# Mutations at the interface of an antibody Fv with TusB

The target is the sulfurtransferase complex subunit TusB from Thalassotalea.

Target sequence: MLHIIRQSPFQQDISHELACLLTSHDEVVLIDDGVYFCQCLHLQLLLDKSKTVYLVQEHAQARGISAAKGTLGITFDELSTLILEANKTLTWQT

Starting Fv, with the heavy chain (HC) and light chain (LC) each numbered sequentially: VH: QVQLVQSGAEVRKPGASVTVSCKTSGYSFTDFFFVWVRQAPGQGLEWMGVIYPRLSLKYFAQKFKGRVTLTRDTSTSTVFMELSSLRSDDTAIYYCARSDGGGGGAWGPEPAAFWGQGTLVTVSS VL: DIVMTQSPLSLPVTPGEAASISCRSSQSLLYNNRYNFLDWYLQKPGQSPQLLIYLGSKRYTGVPHRFSGSGSGTEFTLKISRVEAEDVGVYYCMQSLDPPTFGQGTKVEIK

Modelled complex:
Amino acid sequence: MLHIIRQSPFQQDISHELACLLTSHDEVVLIDDGVYFCQCLHLQLLLDKSKTVYLVQEHAQARGISAAKGTLGITFDELSTLILEANKTLTWQT
Amino acid sequence: QVQLVQSGAEVRKPGASVTVSCKTSGYSFTDFFFVWVRQAPGQGLEWMGVIYPRLSLKYFAQKFKGRVTLTRDTSTSTVFMELSSLRSDDTAIYYCARSDGGGGGAWGPEPAAFWGQGTLVTVSS
Amino acid sequence: DIVMTQSPLSLPVTPGEAASISCRSSQSLLYNNRYNFLDWYLQKPGQSPQLLIYLGSKRYTGVPHRFSGSGSGTEFTLKISRVEAEDVGVYYCMQSLDPPTFGQGTKVEIK
Repeated sequence: MLHIIRQSPFQQDISHELACLLTSHDEVVLIDDGVYFCQCLHLQLLLDKSKTVYLVQEHAQARGISAAKGTLGITFDELSTLILEANKTLTWQT
Repeated sequence: QVQLVQSGAEVRKPGASVTVSCKTSGYSFTDFFFVWVRQAPGQGLEWMGVIYPRLSLKYFAQKFKGRVTLTRDTSTSTVFMELSSLRSDDTAIYYCARSDGGGGGAWGPEPAAFWGQGTLVTVSS
Repeated sequence: DIVMTQSPLSLPVTPGEAASISCRSSQSLLYNNRYNFLDWYLQKPGQSPQLLIYLGSKRYTGVPHRFSGSGSGTEFTLKISRVEAEDVGVYYCMQSLDPPTFGQGTKVEIK
């Protein structure tokens, strides 16, 4: 499953709920305000519990966010590939 | 049971290019990172670059930018390293290695746990 | 680039004795006050490198417990509590915080 995180952990921190649902073959992508996970220590729960944590570069750059160690920076085109290849997606937003 | 099998030794002249292949026999080729490291005769290890085959994402040591090309073929579970504009000091054993996470930059903390047998590239006039 | 400096560069040992190898980085490898991006590899004579320790102190699967890593920030140590004949080879530290770089290597050999 691909988890699409659009909301900031500083607005509502979903990291505990998400870590309870993640399996070792699930993936996470941080988009929009979800890129603020790069400034949150709870990102480590996602890194520990998921196969891969992706970060949309354009959204991080627009917010002045540096990629956190352990995340893979991807473009919009690469995000589209991830979504098209995913069997199931779950979007986390307010 | 993960094995990385590299192509055989190569001899080249200065100014030429060389390609080394690295084939993995494990499952989920696209789930892993493939690192290239070289070792000149009697010298230490030198990190060159990494490829993430699923998206063809690449990252290189500054020394090798512009001379190293990393590619992959997912149908054969193979990564390729091409080094261009060869010089005599490029004579080395070239290793591929698999990492469950990337090295360098913001890439994950996973180390390179599985190594190929090495490929000797000799550059001589 | 982050410079990695190993000491000593040559370490003759008697079997059964302890050995200690130091690795210093030109900048801190501690990320988010939690992870030290420092790995240790062993290259036995005529072989490819093999992973021993990652994240400064975590032993890789199947690595004997006589190998231990410690340290944080800029100073790291690999210890071998009781050296065996199979432990000979060159030990490398490597940082993986920035574009990875290796130390110069420490050659461990039986005297």

No experiment stands behind the structures or binding outcomes described here; all are predictions.

## The target's Lys69 loop and Leu72 strand

LC Tyr31Phe is a large predicted loss for binding relative to the starting design. The tyrosine, in CDR-L1, rests against target Lys69 and hydrogen-bonds to its backbone. Phenylalanine keeps the ring but lacks the hydroxyl, which suggests that this bond matters, although the mutant cannot be placed reliably on the target.

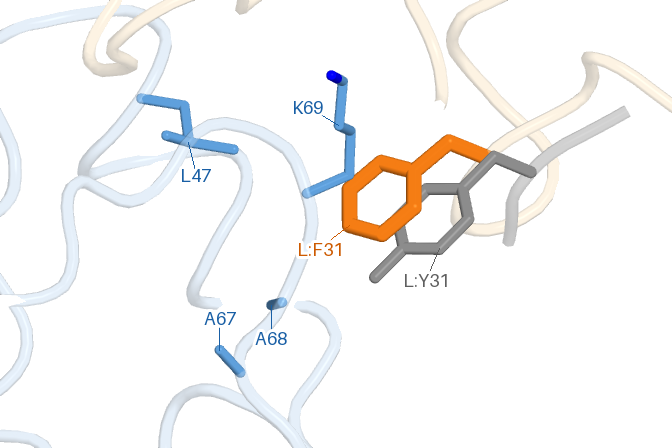
LC Tyr31Phe, with the old side chain in gray, the new one in orange, and target Leu47, Ala67, Ala68 and Lys69 in blue. In every panel, a dashed line is a polar contact in that particular model; some don't hold up in repeat predictions, and the text doesn't count them.

If the binder takes on HC Leu57Lys and HC Gly108Ser, its engagement is expected to be impaired. HC Leu57 only grazes target Gly73, Ile74 and Glu78, as HC Gly108 does target Lys69 and Gly70. These faint contacts do not explain the loss, and the new ones are uncertain.

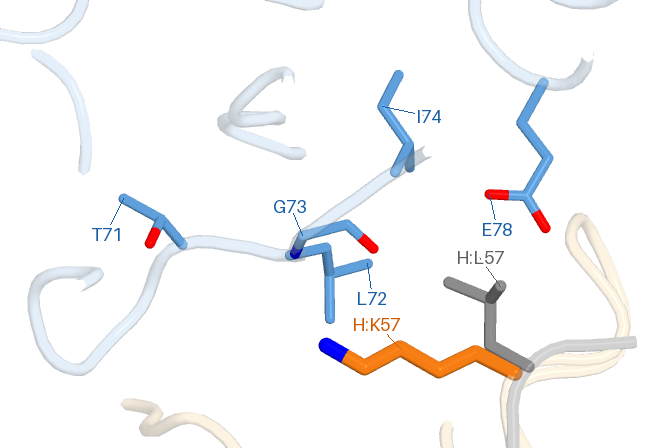
HC Leu57Lys, overlaid on the earlier design's pose, near target Gly73, Ile74 and Glu78.

Modelled against the target, HC Tyr52Phe with LC Tyr31Lys shows a large loss in affinity. HC Tyr52 hydrogen-bonds to target Tyr54 and lies against target Leu72, both strand residues. No dependable complex emerges, but each mutation removes a hydrogen-bonding hydroxyl, so either could contribute.

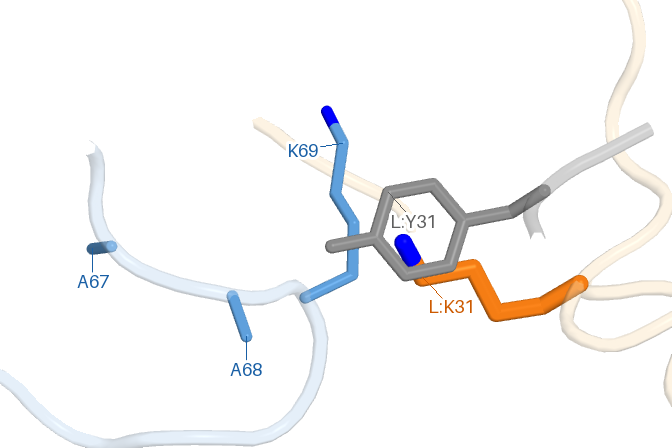
LC Tyr31Lys beside target Ala67, Ala68 and Lys69.

The design with HC Phe33Leu and LC Leu97Phe is predicted to be strongly affinity-lowering. HC Phe33 sits against target Leu72, while LC Leu97 just reaches target Lys69. One side chain shrinks as the other grows, and with the new contacts undefined, their effects cannot be separated.

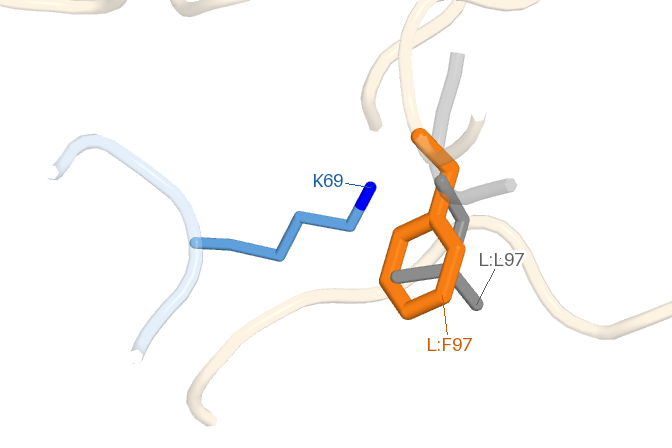
LC Leu97Phe beside target Lys69.

Predicted affinity for LC Leu97Tyr alone goes down. The leucine's light touch on target Lys69 gives way to an uncertain binding geometry. An aromatic ring may fit poorly at this CDR-L3 position, which could also account for part of the preceding loss.

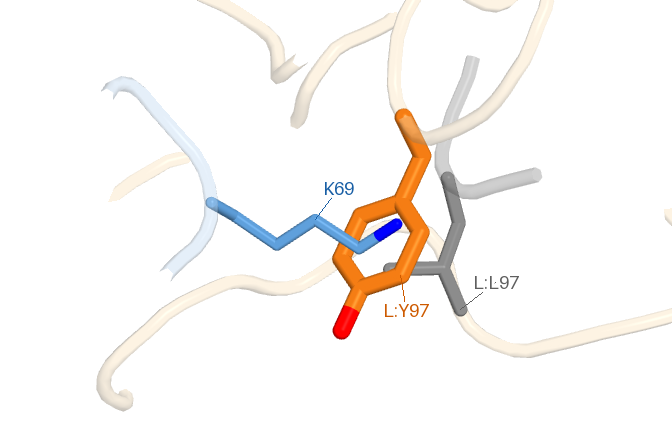
LC Leu97Tyr beside target Lys69.

## Around target Gln44 and Gly70

LC Arg34Asp makes little predicted difference to binding, and the starting design stays in place. The arginine, in CDR-L1, meets a target helix, leaning on Gln44 and forming a salt bridge with Asp48. Aspartate makes no lasting contact, so those interactions appear dispensable, perhaps because water competes for the charged groups.

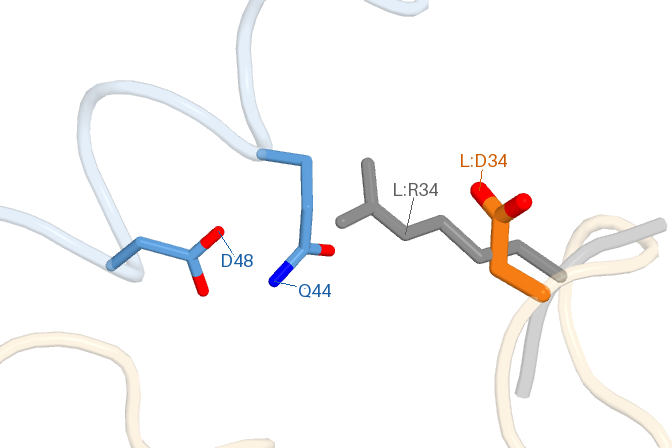
LC Arg34Asp near target Gln44 and Asp48.

With HC Trp107Val and LC Tyr31Asp, engagement is expected to weaken. HC Trp107, in CDR-H3, covers target Leu72 and shares a backbone-to-backbone hydrogen bond with target Gly70. The mutant's placement is unresolved, but valine offers less packing surface, and aspartate is probably too short to reproduce the tyrosine's hold on target Lys69.

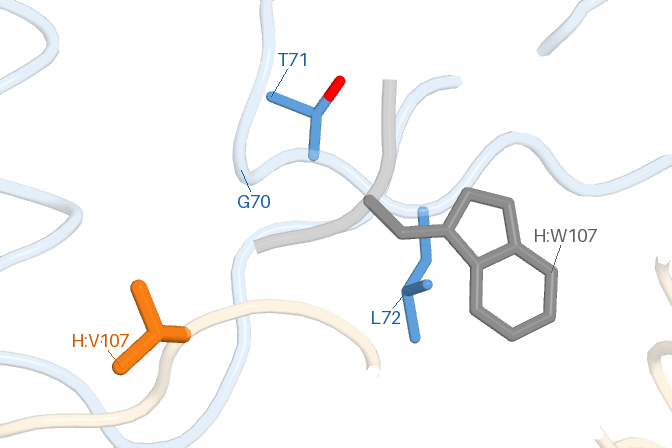
HC Trp107Val, overlaid on the earlier design's pose, with target Gly70, Thr71 and Leu72.

The combination of HC Leu57Ala, HC Ala106Gly, LC Arg34Leu and LC Ser96Gly gives a computed loss in affinity. Beforehand, both HC residues make only marginal contact, LC Arg34 pairs with target Asp48, and the LC Ser96 backbone hydrogen-bonds to target Lys69. The new glycines might loosen the CDR3 loops, but no trustworthy structure is available and no single mutation can be blamed.

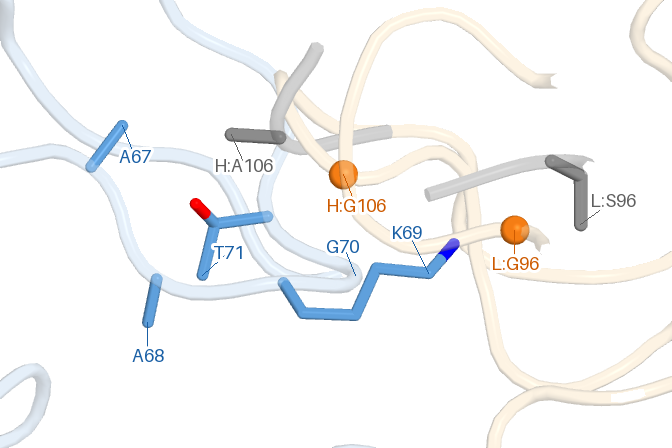
HC Ala106Gly and LC Ser96Gly along target Ala67 to Thr71.

HC Phe33Lys with LC Leu97His is classed by prediction as strongly affinity-lowering. A charge replaces the ring next to hydrophobic target Leu72, and a ring again replaces the leucine near target Lys69. Either could be unfavorable, though the new contacts cannot be established.

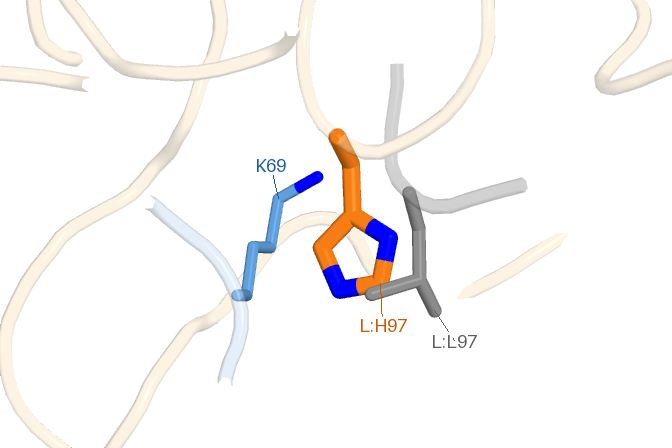
LC Leu97His beside target Lys69.

Predicted affinity for HC Trp107Leu falls. Leucine could in principle keep the backbone bond to target Gly70, yet the design finds no convincing bound arrangement. In line with the valine design, this suggests that a smaller aliphatic group cannot replace the broad indole, whether in packing against target Leu72 or in shaping CDR-H3.

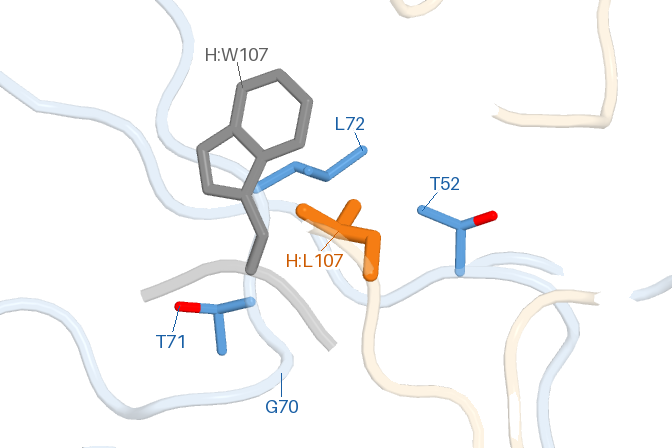
HC Trp107Leu, overlaid on the earlier design's pose, with target Thr52, Gly70 and Leu72.

## The CDR-H2 and CDR-L1 contacts

Together, HC Tyr52Arg, HC Arg54Leu, HC Gly108Ser and LC Tyr31Val amount to a large predicted loss for binding. HC Arg54 forms salt bridges with target Glu27 and Glu85, despite the like charge of target Lys51 nearby. Leucine cannot make these bridges, and the tyrosine bonds to target Tyr54 and Lys69 also go. The cost may be shared, but the modelled complex is too uncertain to tell.

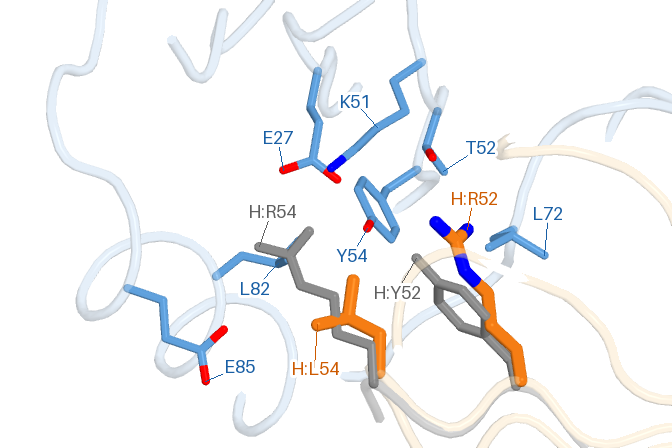
HC Tyr52Arg and HC Arg54Leu, overlaid on the earlier design's pose, with target Glu27, Lys51, Tyr54, Leu72 and Glu85.

If the binder takes on HC Leu57Ile and LC Phe37Tyr, its engagement is expected to be enhanced. Where leucine only skimmed the surface, HC Ile57 settles against target Leu72 and Glu78, while HC Trp107 loses its packing on Leu72. LC Tyr37 lies against target Lys69 as phenylalanine did. Isoleucine branches closer to the backbone and may fit the strand more snugly, though neither mutation is tested alone. Both carry forward in the best design so far.

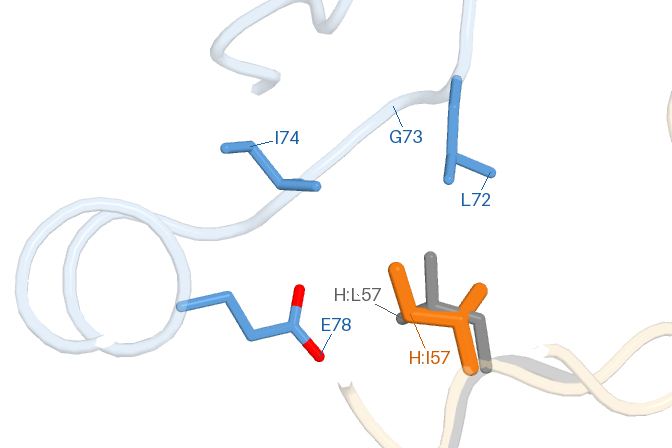
HC Leu57Ile with target Leu72, Gly73, Ile74 and Glu78.

Against this new reference, HC Leu55Tyr with LC Arg34Tyr shows a large computed loss in affinity. HC Leu55 nestles against target Tyr54 and Thr81, where a strand meets a helix, and LC Arg34 touches target Gln44. Neither tyrosine can be located reliably. Since LC position 34 earlier accepted aspartate, crowding at HC position 55 is a plausible but unproven cause.

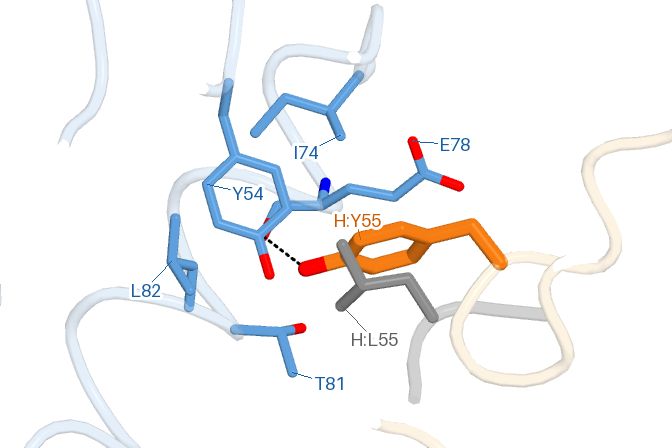
HC Leu55Tyr among target Tyr54, Ile74, Glu78, Thr81 and Leu82.

The design with HC Arg54Ser and LC Arg34Gly is predicted to be sharply affinity-lowering. Serine is too short and lacks the charge to bridge target Glu27 and Glu85, while glycine removes the side chain next to target Gln44. Loss of the bridges is a likely contributor, although the new geometry is unsettled and a more flexible CDR-L1 could also matter.

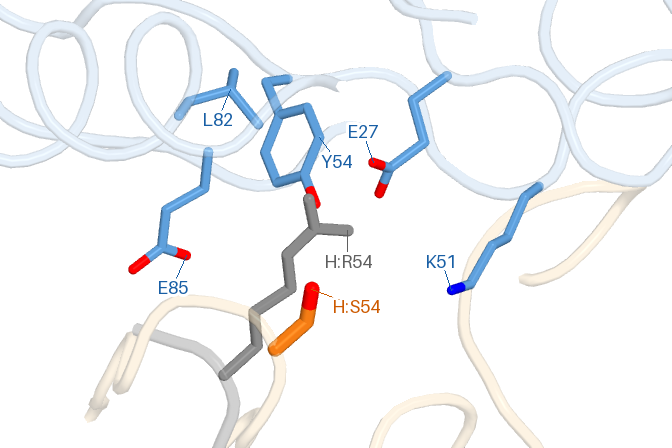
HC Arg54Ser near target Glu27, Lys51 and Glu85.

## The CDR3 and CDR1 loops

Predicted affinity for LC Ser96Asp stays about the same, and the best design so far is unchanged. Serine and aspartate both hydrogen-bond to target Lys69 through their backbone, which may explain why the exchange of side chain has little effect here.

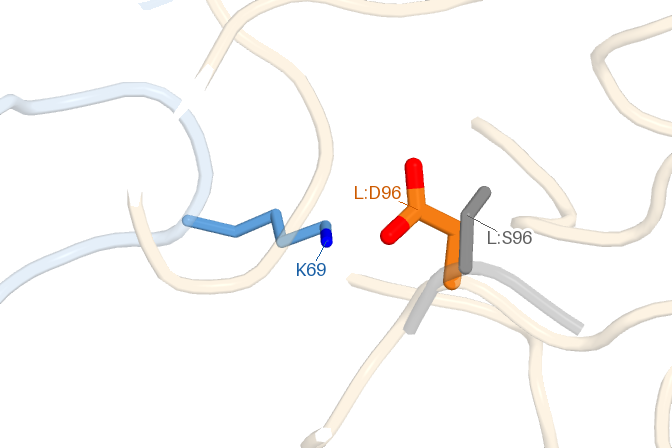
LC Ser96Asp beside target Lys69.

The set of HC Gly101Lys, HC Gly108Asn, LC Ser96Asp and LC Pro99Thr is a predicted gain for binding. LC Asp96 keeps the backbone bond to target Lys69, and the other three positions make no persistent contact before or after. The contacts therefore do not explain the gain, though replacing glycines and a proline could alter the shapes the CDR3 loops prefer. All four mutations join the best design so far.

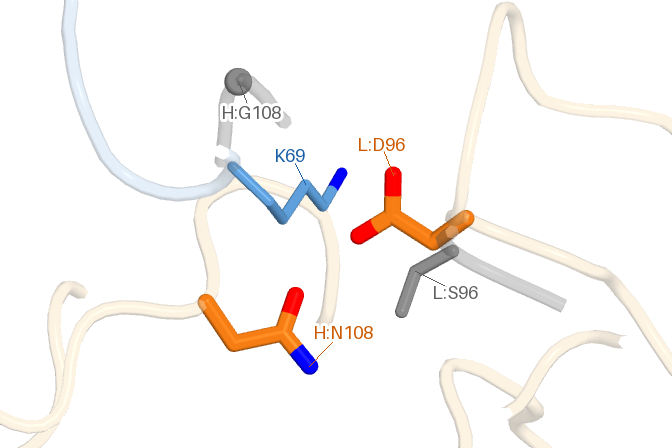
LC Ser96Asp and HC Gly108Asn with target Lys69.

If LC Tyr31Glu and LC Tyr37Gln are added, engagement is expected to be severely impaired. Both tyrosines press against target Lys69, and LC Tyr31 also bonds to its backbone. Without them the complex is poorly defined. The lysine's long hydrocarbon stem appears to favor aromatic neighbors, for which an opposite charge does not compensate here.

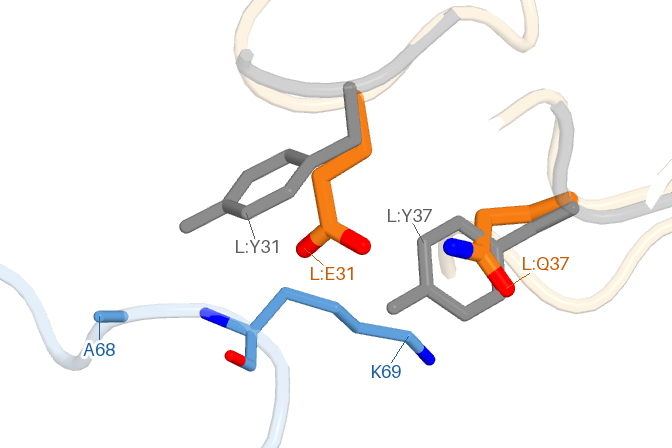
LC Tyr31Glu and LC Tyr37Gln, overlaid on the earlier design's pose, with target Ala68 and Lys69.

Modelled against the target, HC Phe33Ala shows a gain in affinity and is kept. The ring's packing on target Leu72 disappears, and alanine makes no stable contact. HC Tyr52 also loses its hydrogen bond and packing with target Tyr54, and HC Ile57 no longer rests on target Glu78. These losses do not explain an improvement; removing bulk may let neighboring loops settle differently. The earlier paired mutations at HC position 33 are therefore no proof that its ring is needed.

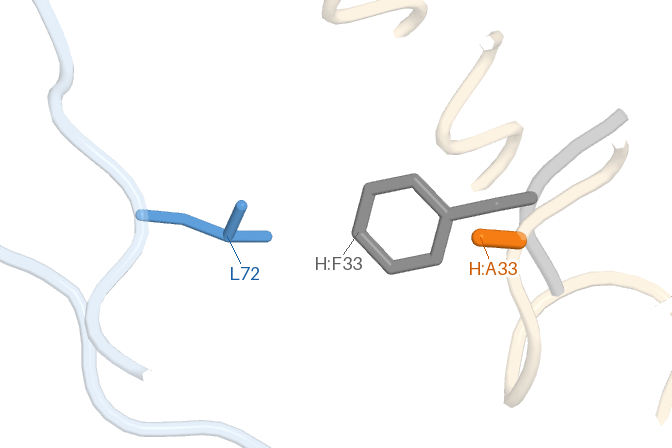
HC Phe33Ala beside target Leu72.

## The whole interface

The best design overall carries HC Phe33Ala, Leu57Ile, Gly101Lys and Gly108Asn, with LC Phe37Tyr, Ser96Asp and Pro99Thr. Its predicted binding is far better than that of the starting design, and its interface is modelled with moderate confidence.

Final sequence: VH: QVQLVQSGAEVRKPGASVTVSCKTSGYSFTDFAFVWVRQAPGQGLEWMGVIYPRLSIKYFAQKFKGRVTLTRDTSTSTVFMELSSLRSDDTAIYYCARSDKGGGGAWNPEPAAFWGQGTLVTVSS VL: DIVMTQSPLSLPVTPGEAASISCRSSQSLLYNNRYNYLDWYLQKPGQSPQLLIYLGSKRYTGVPHRFSGSGSGTEFTLKISRVEAEDVGVYYCMQDLDTPTFGQGTKVEIK

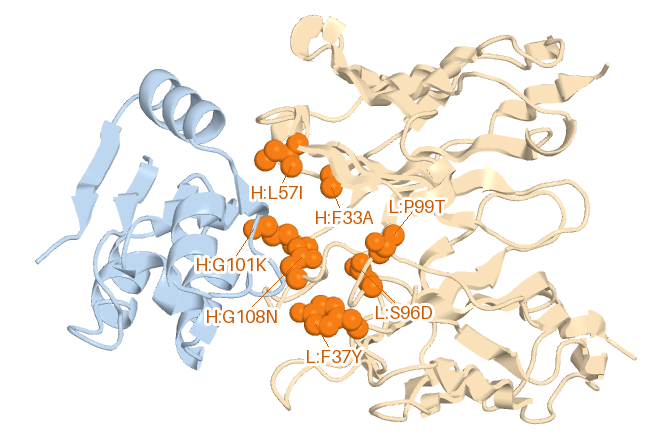
The final complex, with the target in pale blue, the binder in pale orange and the side chains that differ from the start as orange spheres.

Around target Lys69, the predictions favor aromatic packing combined with hydrogen bonds. LC Tyr31 has the clearest support, since even removing its hydroxyl is costly. LC Tyr37 supplies another ring, and LC Asp96 adds a salt bridge to its backbone bond in the final model, although that mutation is neutral alone.

Across the target's strands and adjoining helix, they favor branched hydrophobic residues beside a positive charge. HC Leu55 meets target Tyr54 and Thr81, HC Ile57 meets target Tyr54, Leu72 and Ile74, and HC Arg54 bridges target Glu27 and Glu85. The ring of HC Tyr52 stays against target Leu72. Support for these preferences comes only from combined mutations.

A large aromatic side chain is also favored at HC Trp107, which in the final model joins LC Tyr35 against target Gln44. Target Lys51 forms a salt bridge with HC Asp31 and accepts a hydrogen bond to its backbone from HC Lys101, though neither contact is tested separately.

The predictions argue against replacing LC Tyr31, shrinking HC Trp107 or placing a ring at LC position 97. With less certainty, they also disfavor removing the charge of HC Arg54 or enlarging HC Leu55. Not every contact needs preserving: LC Arg34 can give up its salt bridge with little predicted effect, and in the final background HC position 33 does better with a small alanine than with a ring that touches the target.